Substitutions in a minibinder against a Parabacteroides DUF721 protein

The target is a DUF721 domain-containing protein from Parabacteroides.

Target sequence, possibly one domain of the protein: MRRTNVQPIGEILRDFFEDNPEIYEKIMEVRIERTWPKILGPMAQQYTSLMYVRDRILYVYMKSAVLRTELLYCKDKLRDSINKELGSGYLFDLVIR

Starting minibinder: MAKIKLSKKQLDLLVNVLAQIVAVVLAKAIAKGNSEESEKQLDKFYDDVEDKFGKTALRRVKNNAEKNVKEGVSDEKLEQALEAVEEEDSQ

This is the structural model for those sequences.
């Protein structure tokens, strides 16, 4: 039987992230960085020069013009794939430069 | 403000998750060479931990975070810590 006067840990963590949104953003950045090669294959990191998250938008800078064009073409599907791996709709958009 | 009540097991799991979070922030600060902003964010986070759980819990979080950075931070370790929390919350 669950104790009603004990707060679930998940609720406590949610409160911490709401009070510390910049820390939550860094956590999501790390998770996205780990997901990136899973989605794009083993060479993704080699061709990615910079990646960061700001205001729930993922900014990605590519060293390859061909890969950049391919990613722009499937930008929405890529965002949805990342969100699926995160288990939430965290990312609103991707900016590929 | 009311103190949060946790069982010993719940507190241990929370400390583990918070220490992994701090380790991730520290590892990213080292990688980017931007420690000043990360220190400000962590100071606020640490204040919140101390306010809610006390000085002993904060010390545990800091000590475990340093250990986690030295052992290597990974997405898998953070996910495992979060899974343990979900399991405890669901009983």
């Amino acid at each position: 039987m669950r104790r009603t006067n004990v707060q679930p840990i998940g609720e406590i963590l949610r409160d911490f992230f709401e009070d510390n949104p910049e820390i939550y953003e860094k956590i999501m950045e790390v998770r996205i960085e780990r997901t990136w090669p899973k989605i794009l294959g083993p060479m993704a990191q080699q061709y990615t020069s910079l990646m960061y998250v700001r205001d729930r938008i993922l900014y990605v800078y590519m060293k390859s013009a061909v890969l950049r064009t391919e990613l722009l073409y499937c930008k929405d599907k890529l965002r949805d794939s990342i969100n699926k791996e995160l288990g939430s709709g965290y990312l609103f958009d991707l900016v590929i430069r | 403000m009311a103190k949060i009540k946790l069982s010993k097991k719940q507190l241990d799991l929370l400390v583990n998750v918070l220490a992994q979070i701090v380790a991730v922030v520290l590892a990213k600060a080292i990688a980017k060479g931007n420690s000043e902003e990360s220190e400000k964010q962590l100071d606020k986070f640490y204040d919140d931990v101390e306010d809610k759980f006390g000085k002993t819990a904060l010390r545990r979080v800091k000590n475990n975070a340093e250990k986690n950075v030295k052992e290597g931070v990974s997405d898998e370790k953070l996910e495992q810590a979060l899974e343990a929390v979900e399991e405890e919350d669901s009983q």

All structures and binding effects described here come from computation, not measurement.

The first variant combines p.Val24Arg in binder helix 1 with p.Asp89Glu in helix 4. Val24 touches target Ile27 and Val30, while Asp89 rests against target Pro8 and Ile9 and hydrogen-bonds to the backbone of Ile9 and Gly10. The pair is expected to weaken the complex greatly, so the starting design remains the template, the best design so far. No reliable pose emerges, but a charge in a hydrophobic patch or an overlong acid at the backbone site could be responsible.

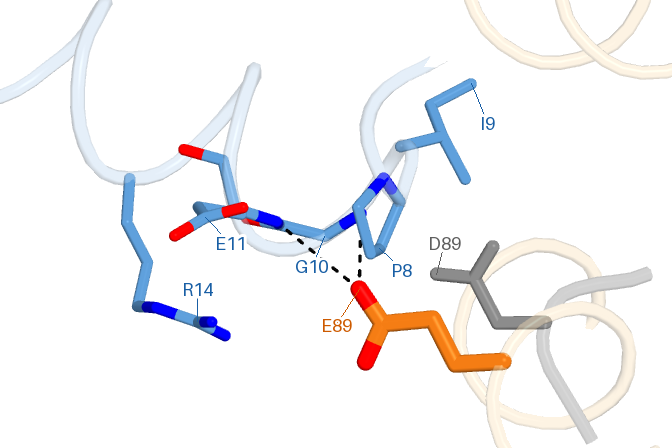
Binder p.Asp89Glu, with the old side chain gray, the new one orange, and target residues including Pro8, Ile9 and Gly10 blue. Dashes in these pictures mark polar contacts in a single prediction; a bond that most other predictions lack is treated as absent in the text.

The next variant pairs p.Gln10Glu in helix 1 with p.Lys44Asp in helix 2. Gln10 touches target Ile9, and Lys44 hydrogen-bonds to the backbone of target Asp19. Together they lower predicted affinity. Glu10 keeps its contact, but Asp44 loses the bond and only grazes target Asn20. Another acid may be unwelcome near this acidic stretch of the target.

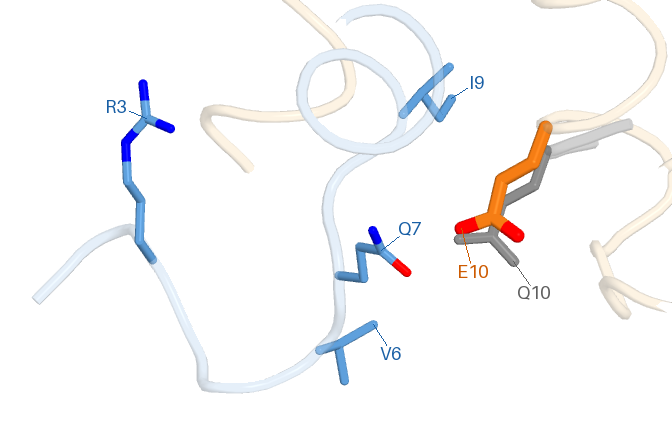
Binder p.Gln10Glu beside target Val6, Gln7 and Ile9.

Substitutions p.Lys44Leu and p.Asp89Tyr replace two side chains that bond to target backbone, at Asp19 and at Ile9 and Gly10 respectively. They are predicted to be highly detrimental to binding. The binder cannot be placed with confidence. Neither replacement reproduces the original polar group, which may explain the loss.

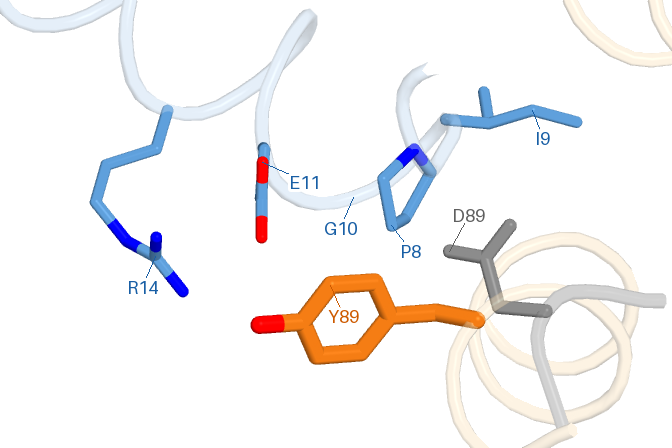
Binder p.Asp89Tyr, overlaid on the template's pose, near target Pro8, Ile9 and Gly10.

With p.Val24Leu and p.Val49Tyr, the changes fall on a helix 1 contact with target Ile27 and Val30 and a helix 2 contact with target Phe16. The computed binding call is a loss. Leu24 retains only Val30. Tyr49 keeps Phe16 and hydrogen-bonds to target Asp19 and Asn20, but binder Gln41, Lys44 and Phe45 each lose a contact, suggesting that the larger ring displaces helix 2.

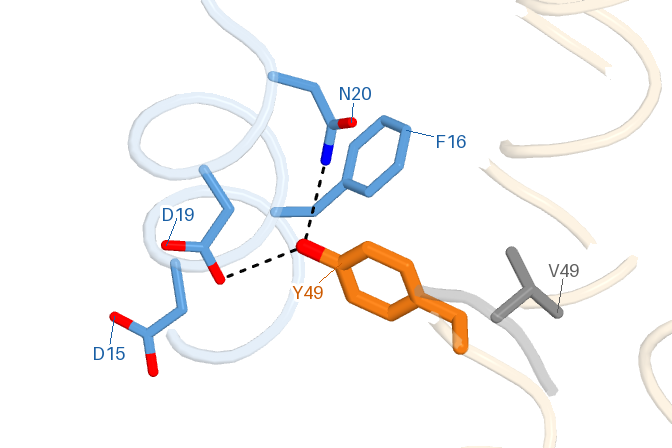
Binder p.Val49Tyr near target Phe16, Asp19 and Asn20, with the template overlaid on the variant's pose.

In helix 4, p.Asp75Gln replaces an acid lying against target Arg34. It is expected to leave the complex about as stable as before, and is not kept. Gln75 touches target Val30 instead, apparently an even trade.

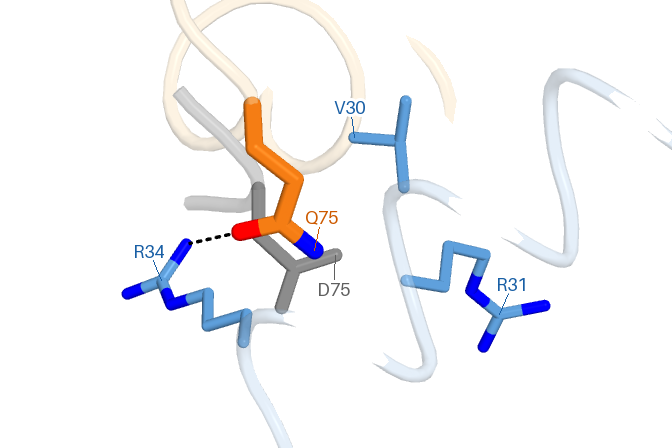
Binder p.Asp75Gln beside target Val30, Arg31 and Arg34.

In helix 2, p.Phe53Leu removes a ring that contacts target Ile12 and Phe16. This raises predicted affinity, and the variant becomes the template. Leu53 keeps only Phe16, while binder Glu88 gains target Ile9 and binder Asp75 leaves target Arg34. A smaller hydrophobic side chain may let the target helix settle more comfortably.

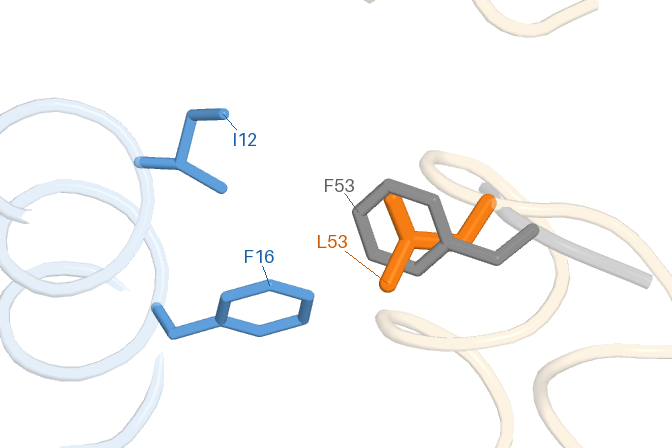
Binder p.Phe53Leu beside target Ile12 and Phe16.

Next, p.Lys8Glu changes a helix 1 residue with no lasting target contact, and p.Asp89Leu removes the acid bonded to target Ile9 and Gly10. The pair is predicted to be strongly detrimental to binding. Neither new residue holds on to the target, and binder Gln10 and Glu88 also lose Ile9. Aspartate probably caps the exposed backbone amides at the start of the target helix, which leucine cannot do, although its effect is not isolated here.

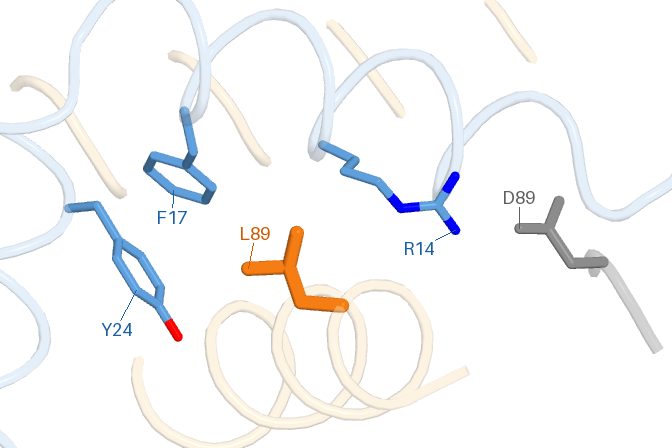
Binder p.Asp89Leu with target Arg14, Phe17 and Tyr24, the template overlaid on the variant's pose.

Substitution p.Asp48Leu alters a helix 2 residue that touches target Phe16, hydrogen-bonds to Asn20 and sits near the similarly charged Asp19. The modelled result is a loss of binding. Leu48 contacts Phe16 and Asp19, but the hydrogen bond disappears, as does the salt bridge from binder Lys52 to Asp19. This polar network seems to be worth more than relief from the repulsion.

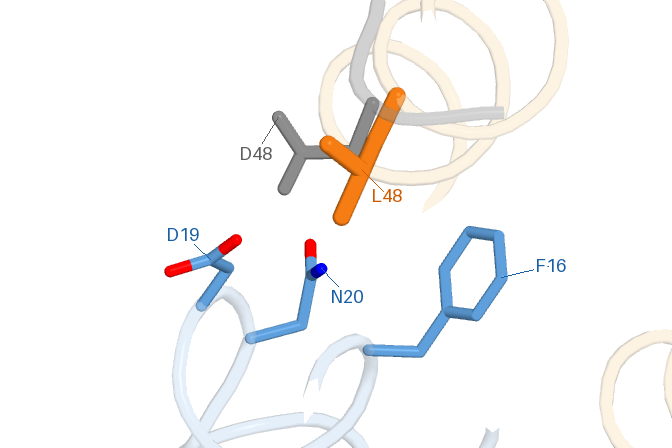
Binder p.Asp48Leu beside target Phe16, Asp19 and Asn20.

Also in helix 2, p.Gln41Ile comes with the reversion p.Leu53Phe. Gln41 lies against target Glu22 and Ile23 and hydrogen-bonds to Lys26, while Leu53 touches target Phe16. The pair is expected to weaken the complex. Ile41 keeps the packing without the bond, and Phe53 regains target Ile12. Undoing the earlier gain could account for the result, so the cost of Ile41 is uncertain.

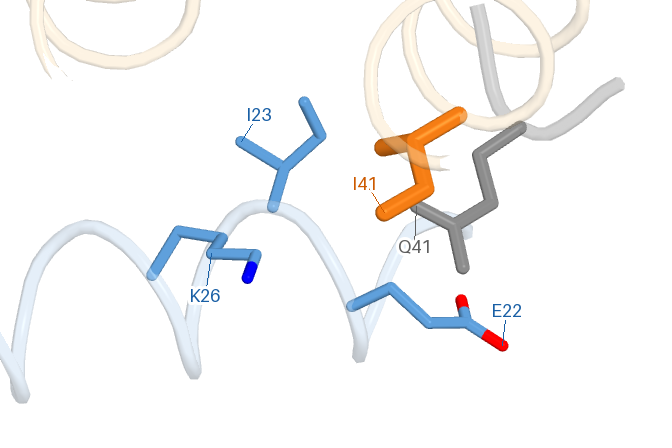
Binder p.Gln41Ile beside target Glu22, Ile23 and Lys26.

Another variant joins p.Lys28Arg in helix 1 to p.Asp75Ile in helix 4. In this template, Lys28 touches target Lys26 and pairs with Glu29, while Asp75 touches target Val30 near the acidic Glu33. The substitutions raise predicted affinity, and both are carried forward. Arg28 forms salt bridges to Glu29 and Glu33 and contacts Val30, and Ile75 lies against target Val30, Arg31 and Arg34. Arginine's broader reach and the exchange of repulsion for hydrophobic packing could both contribute.

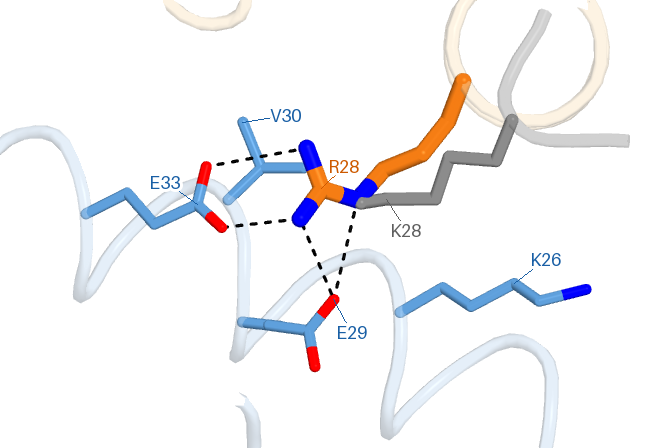
Binder p.Lys28Arg beside target Lys26, Glu29, Val30 and Glu33.

Substitution p.Leu13Trp enlarges a helix 1 contact with target Ile9, while p.Phe45Leu shrinks a helix 2 contact with target Phe16, Asn20 and Ile23. The combination is predicted to be detrimental to binding. Trp13 still touches Ile9, but binder Val85 and Glu88 no longer do. Leu45 loses Phe16, though it adds a backbone hydrogen bond with Asn20. Crowding at one site and lost aromatic packing at the other are plausible causes.

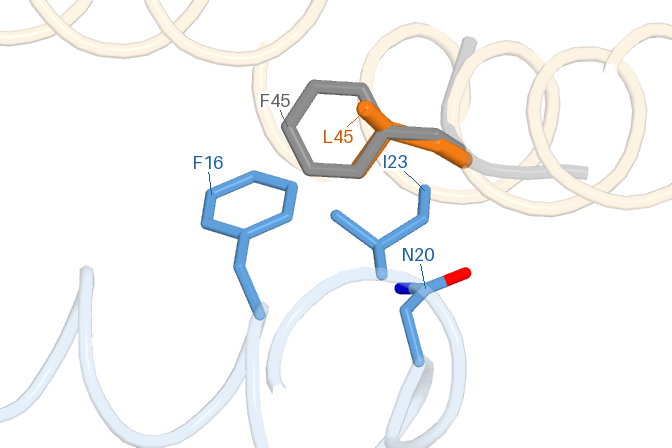
Binder p.Phe45Leu beside target Phe16, Asn20 and Ile23.

In the binder's opening loop, p.Lys5Met changes a contact with target Asn5, and in helix 1, p.Val17Lys changes one with target Leu13. The computed call is a loss of binding. Met5 only brushes the target's loop. Lys17 reaches target Ile9 and Leu13, where burying a charge is probably costly.

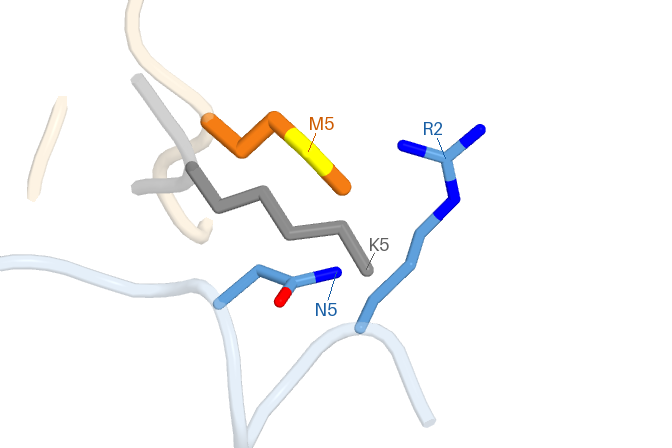
Binder p.Lys5Met beside target Arg2 and Asn5.

Within helix 1, p.Ile21Trp accompanies p.Arg28Ser. Ile21 touches target Phe17, and Arg28 bridges target Glu29 and Glu33. The complex is expected to weaken. Trp21 spreads across target Leu13, Phe16, Phe17 and Ile27, but Ser28 makes neither salt bridge. The lost charge pairing may outweigh the added packing, or the tryptophan may itself be too bulky.

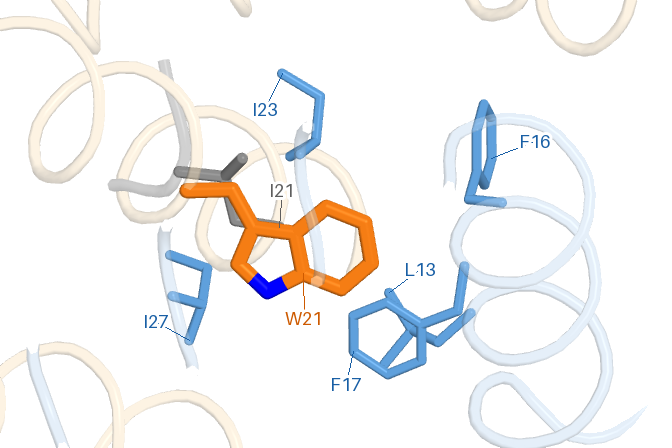
Binder p.Ile21Trp among target Leu13, Phe16, Phe17 and Ile27.

Substitution p.Leu6Val shortens a loop residue touching target Ile12, and p.Val17Leu lengthens a helix 1 residue touching target Leu13. Predicted affinity stays about the same, and the template stands. Val6 only skims the target, while Leu17 keeps Leu13. These conservative changes may be tolerated or may offset each other.

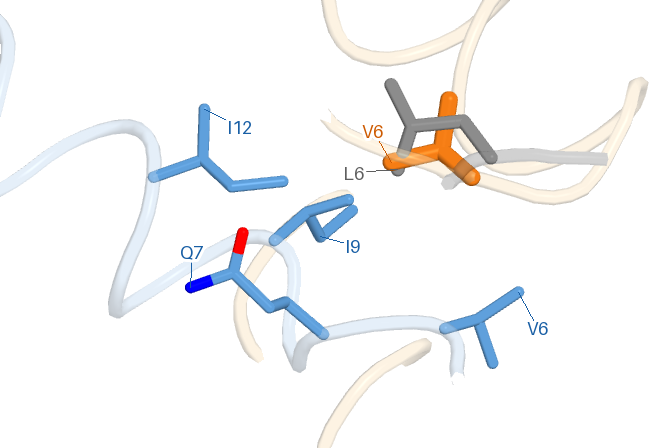
Binder p.Leu6Val beside target Val6, Gln7, Ile9 and Ile12.

Next, p.Val24Leu appears with p.Glu83Asp in helix 4. Val24 now touches target Ile27, and Glu83 has no persistent target contact. The pair is predicted to benefit binding, and both enter the template. Leu24 keeps Ile27 and Asp83 stays off the interface, while binder Ile21 gains Ile27 and binder Glu79 pairs with target Arg34. Leucine may improve the local fit, but its earlier loss alongside Tyr49 suggests that context matters, and neither variant isolates it.

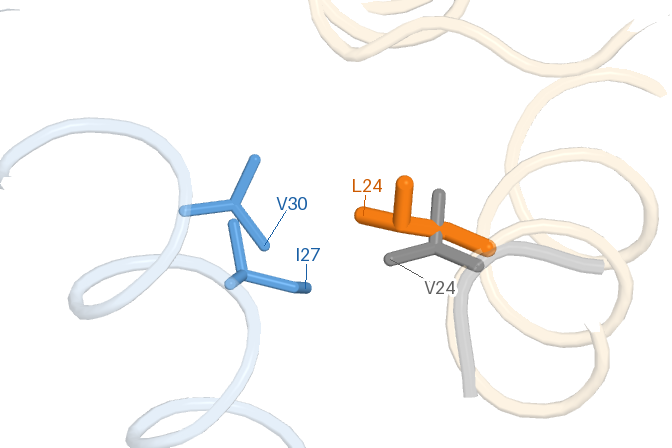
Binder p.Val24Leu beside target Ile27 and Val30.

With p.Arg28Ser and p.Asp89His, the changes fall on the partner of target Glu29 and Glu33 and on the acid bonded to target Ile9 and Gly10. The modelled binding call is a loss. Both new side chains make only glancing contact. Binder Lys32 picks up Glu29, but this apparently cannot replace the polar anchors at both ends of the interface.

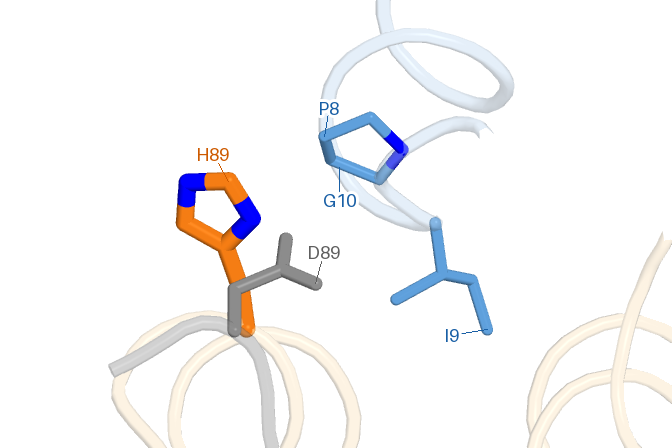
Binder p.Asp89His beside target Pro8, Ile9 and Gly10.

Substitution p.Phe45Val removes the ring against target Phe16, Asn20 and Ile23, while p.Val85Leu enlarges a helix 4 contact with target Ile9 and Leu13. Together they are expected to weaken the complex. Leu85 keeps its partners, but Val45 loses Asn20, and binder Asp48 and Val49 lose Phe16. As with leucine at position 45, a smaller side chain may leave this patch underfilled.

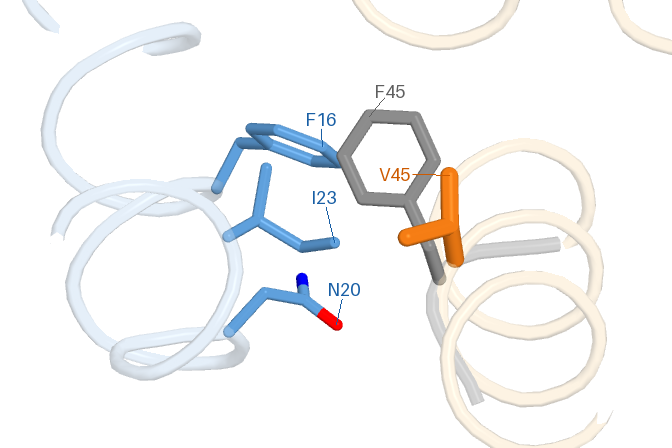
Binder p.Phe45Val beside target Phe16, Asn20 and Ile23.

Substitutions p.Lys44Tyr and p.Glu88His replace the helix 2 residue bonded to the backbone of target Asp19 and a helix 4 residue touching target Ile9. They leave predicted affinity essentially unchanged and are not kept. Tyr44 scarcely reaches target Asn20, and His88 only grazes Ile9. The contacts do not explain why this costs so little.

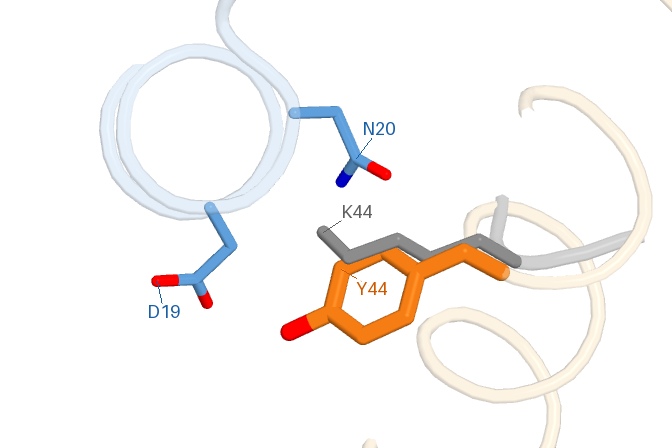
Binder p.Lys44Tyr beside target Asp19 and Asn20.

The best design carries p.Val24Leu, p.Lys28Arg, p.Phe53Leu, p.Asp75Ile and p.Glu83Asp. It is predicted to bind far better than the starting design, with a confidently modelled interface.

Final sequence: MAKIKLSKKQLDLLVNVLAQIVALVLARAIAKGNSEESEKQLDKFYDDVEDKLGKTALRRVKNNAEKNVKEGVSIEKLEQALDAVEEEDSQ

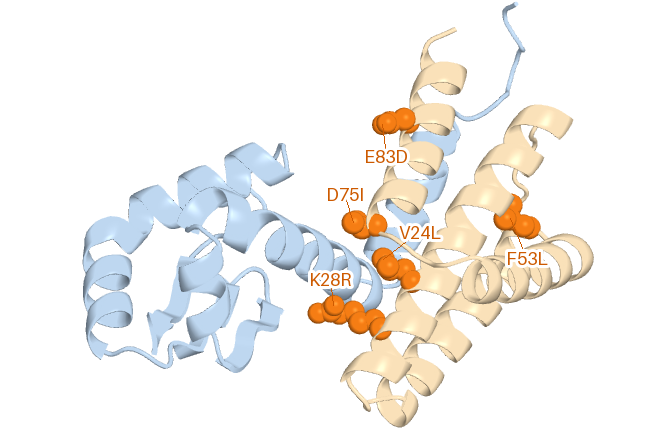
The whole final complex, with the target pale blue, the binder pale orange and the substituted side chains as orange spheres.

The predictions favor a hydrophobic binder face held between polar anchors. Binder Leu13, Leu14, Val17 and Val85 cover target Ile9 and Leu13, while binder Ile21, Leu24 and Leu78 meet target Ile27. Around target Phe16, the preferred binder arrangement keeps Leu18, an aromatic ring at 45, a small hydrophobic residue at 49 and leucine at 53. Among polar contacts, the models favor Asp89 against the start of the target's first helix, Asp48 and Lys52 against target Asn20 and Asp19, and Arg28 across target Glu29 and Glu33, with the nonpolar binder Ile75 nearby.

The predictions argue against replacing binder Asp89 or Asp48, shrinking Phe45 or Arg28, placing charges at 17 or 24, and adding large rings at 13, 21 or 49. Only the preferences for leucine over phenylalanine at 53 and aspartate over leucine at 48 rest on single substitutions. The others are inferred from paired changes and modelled contacts.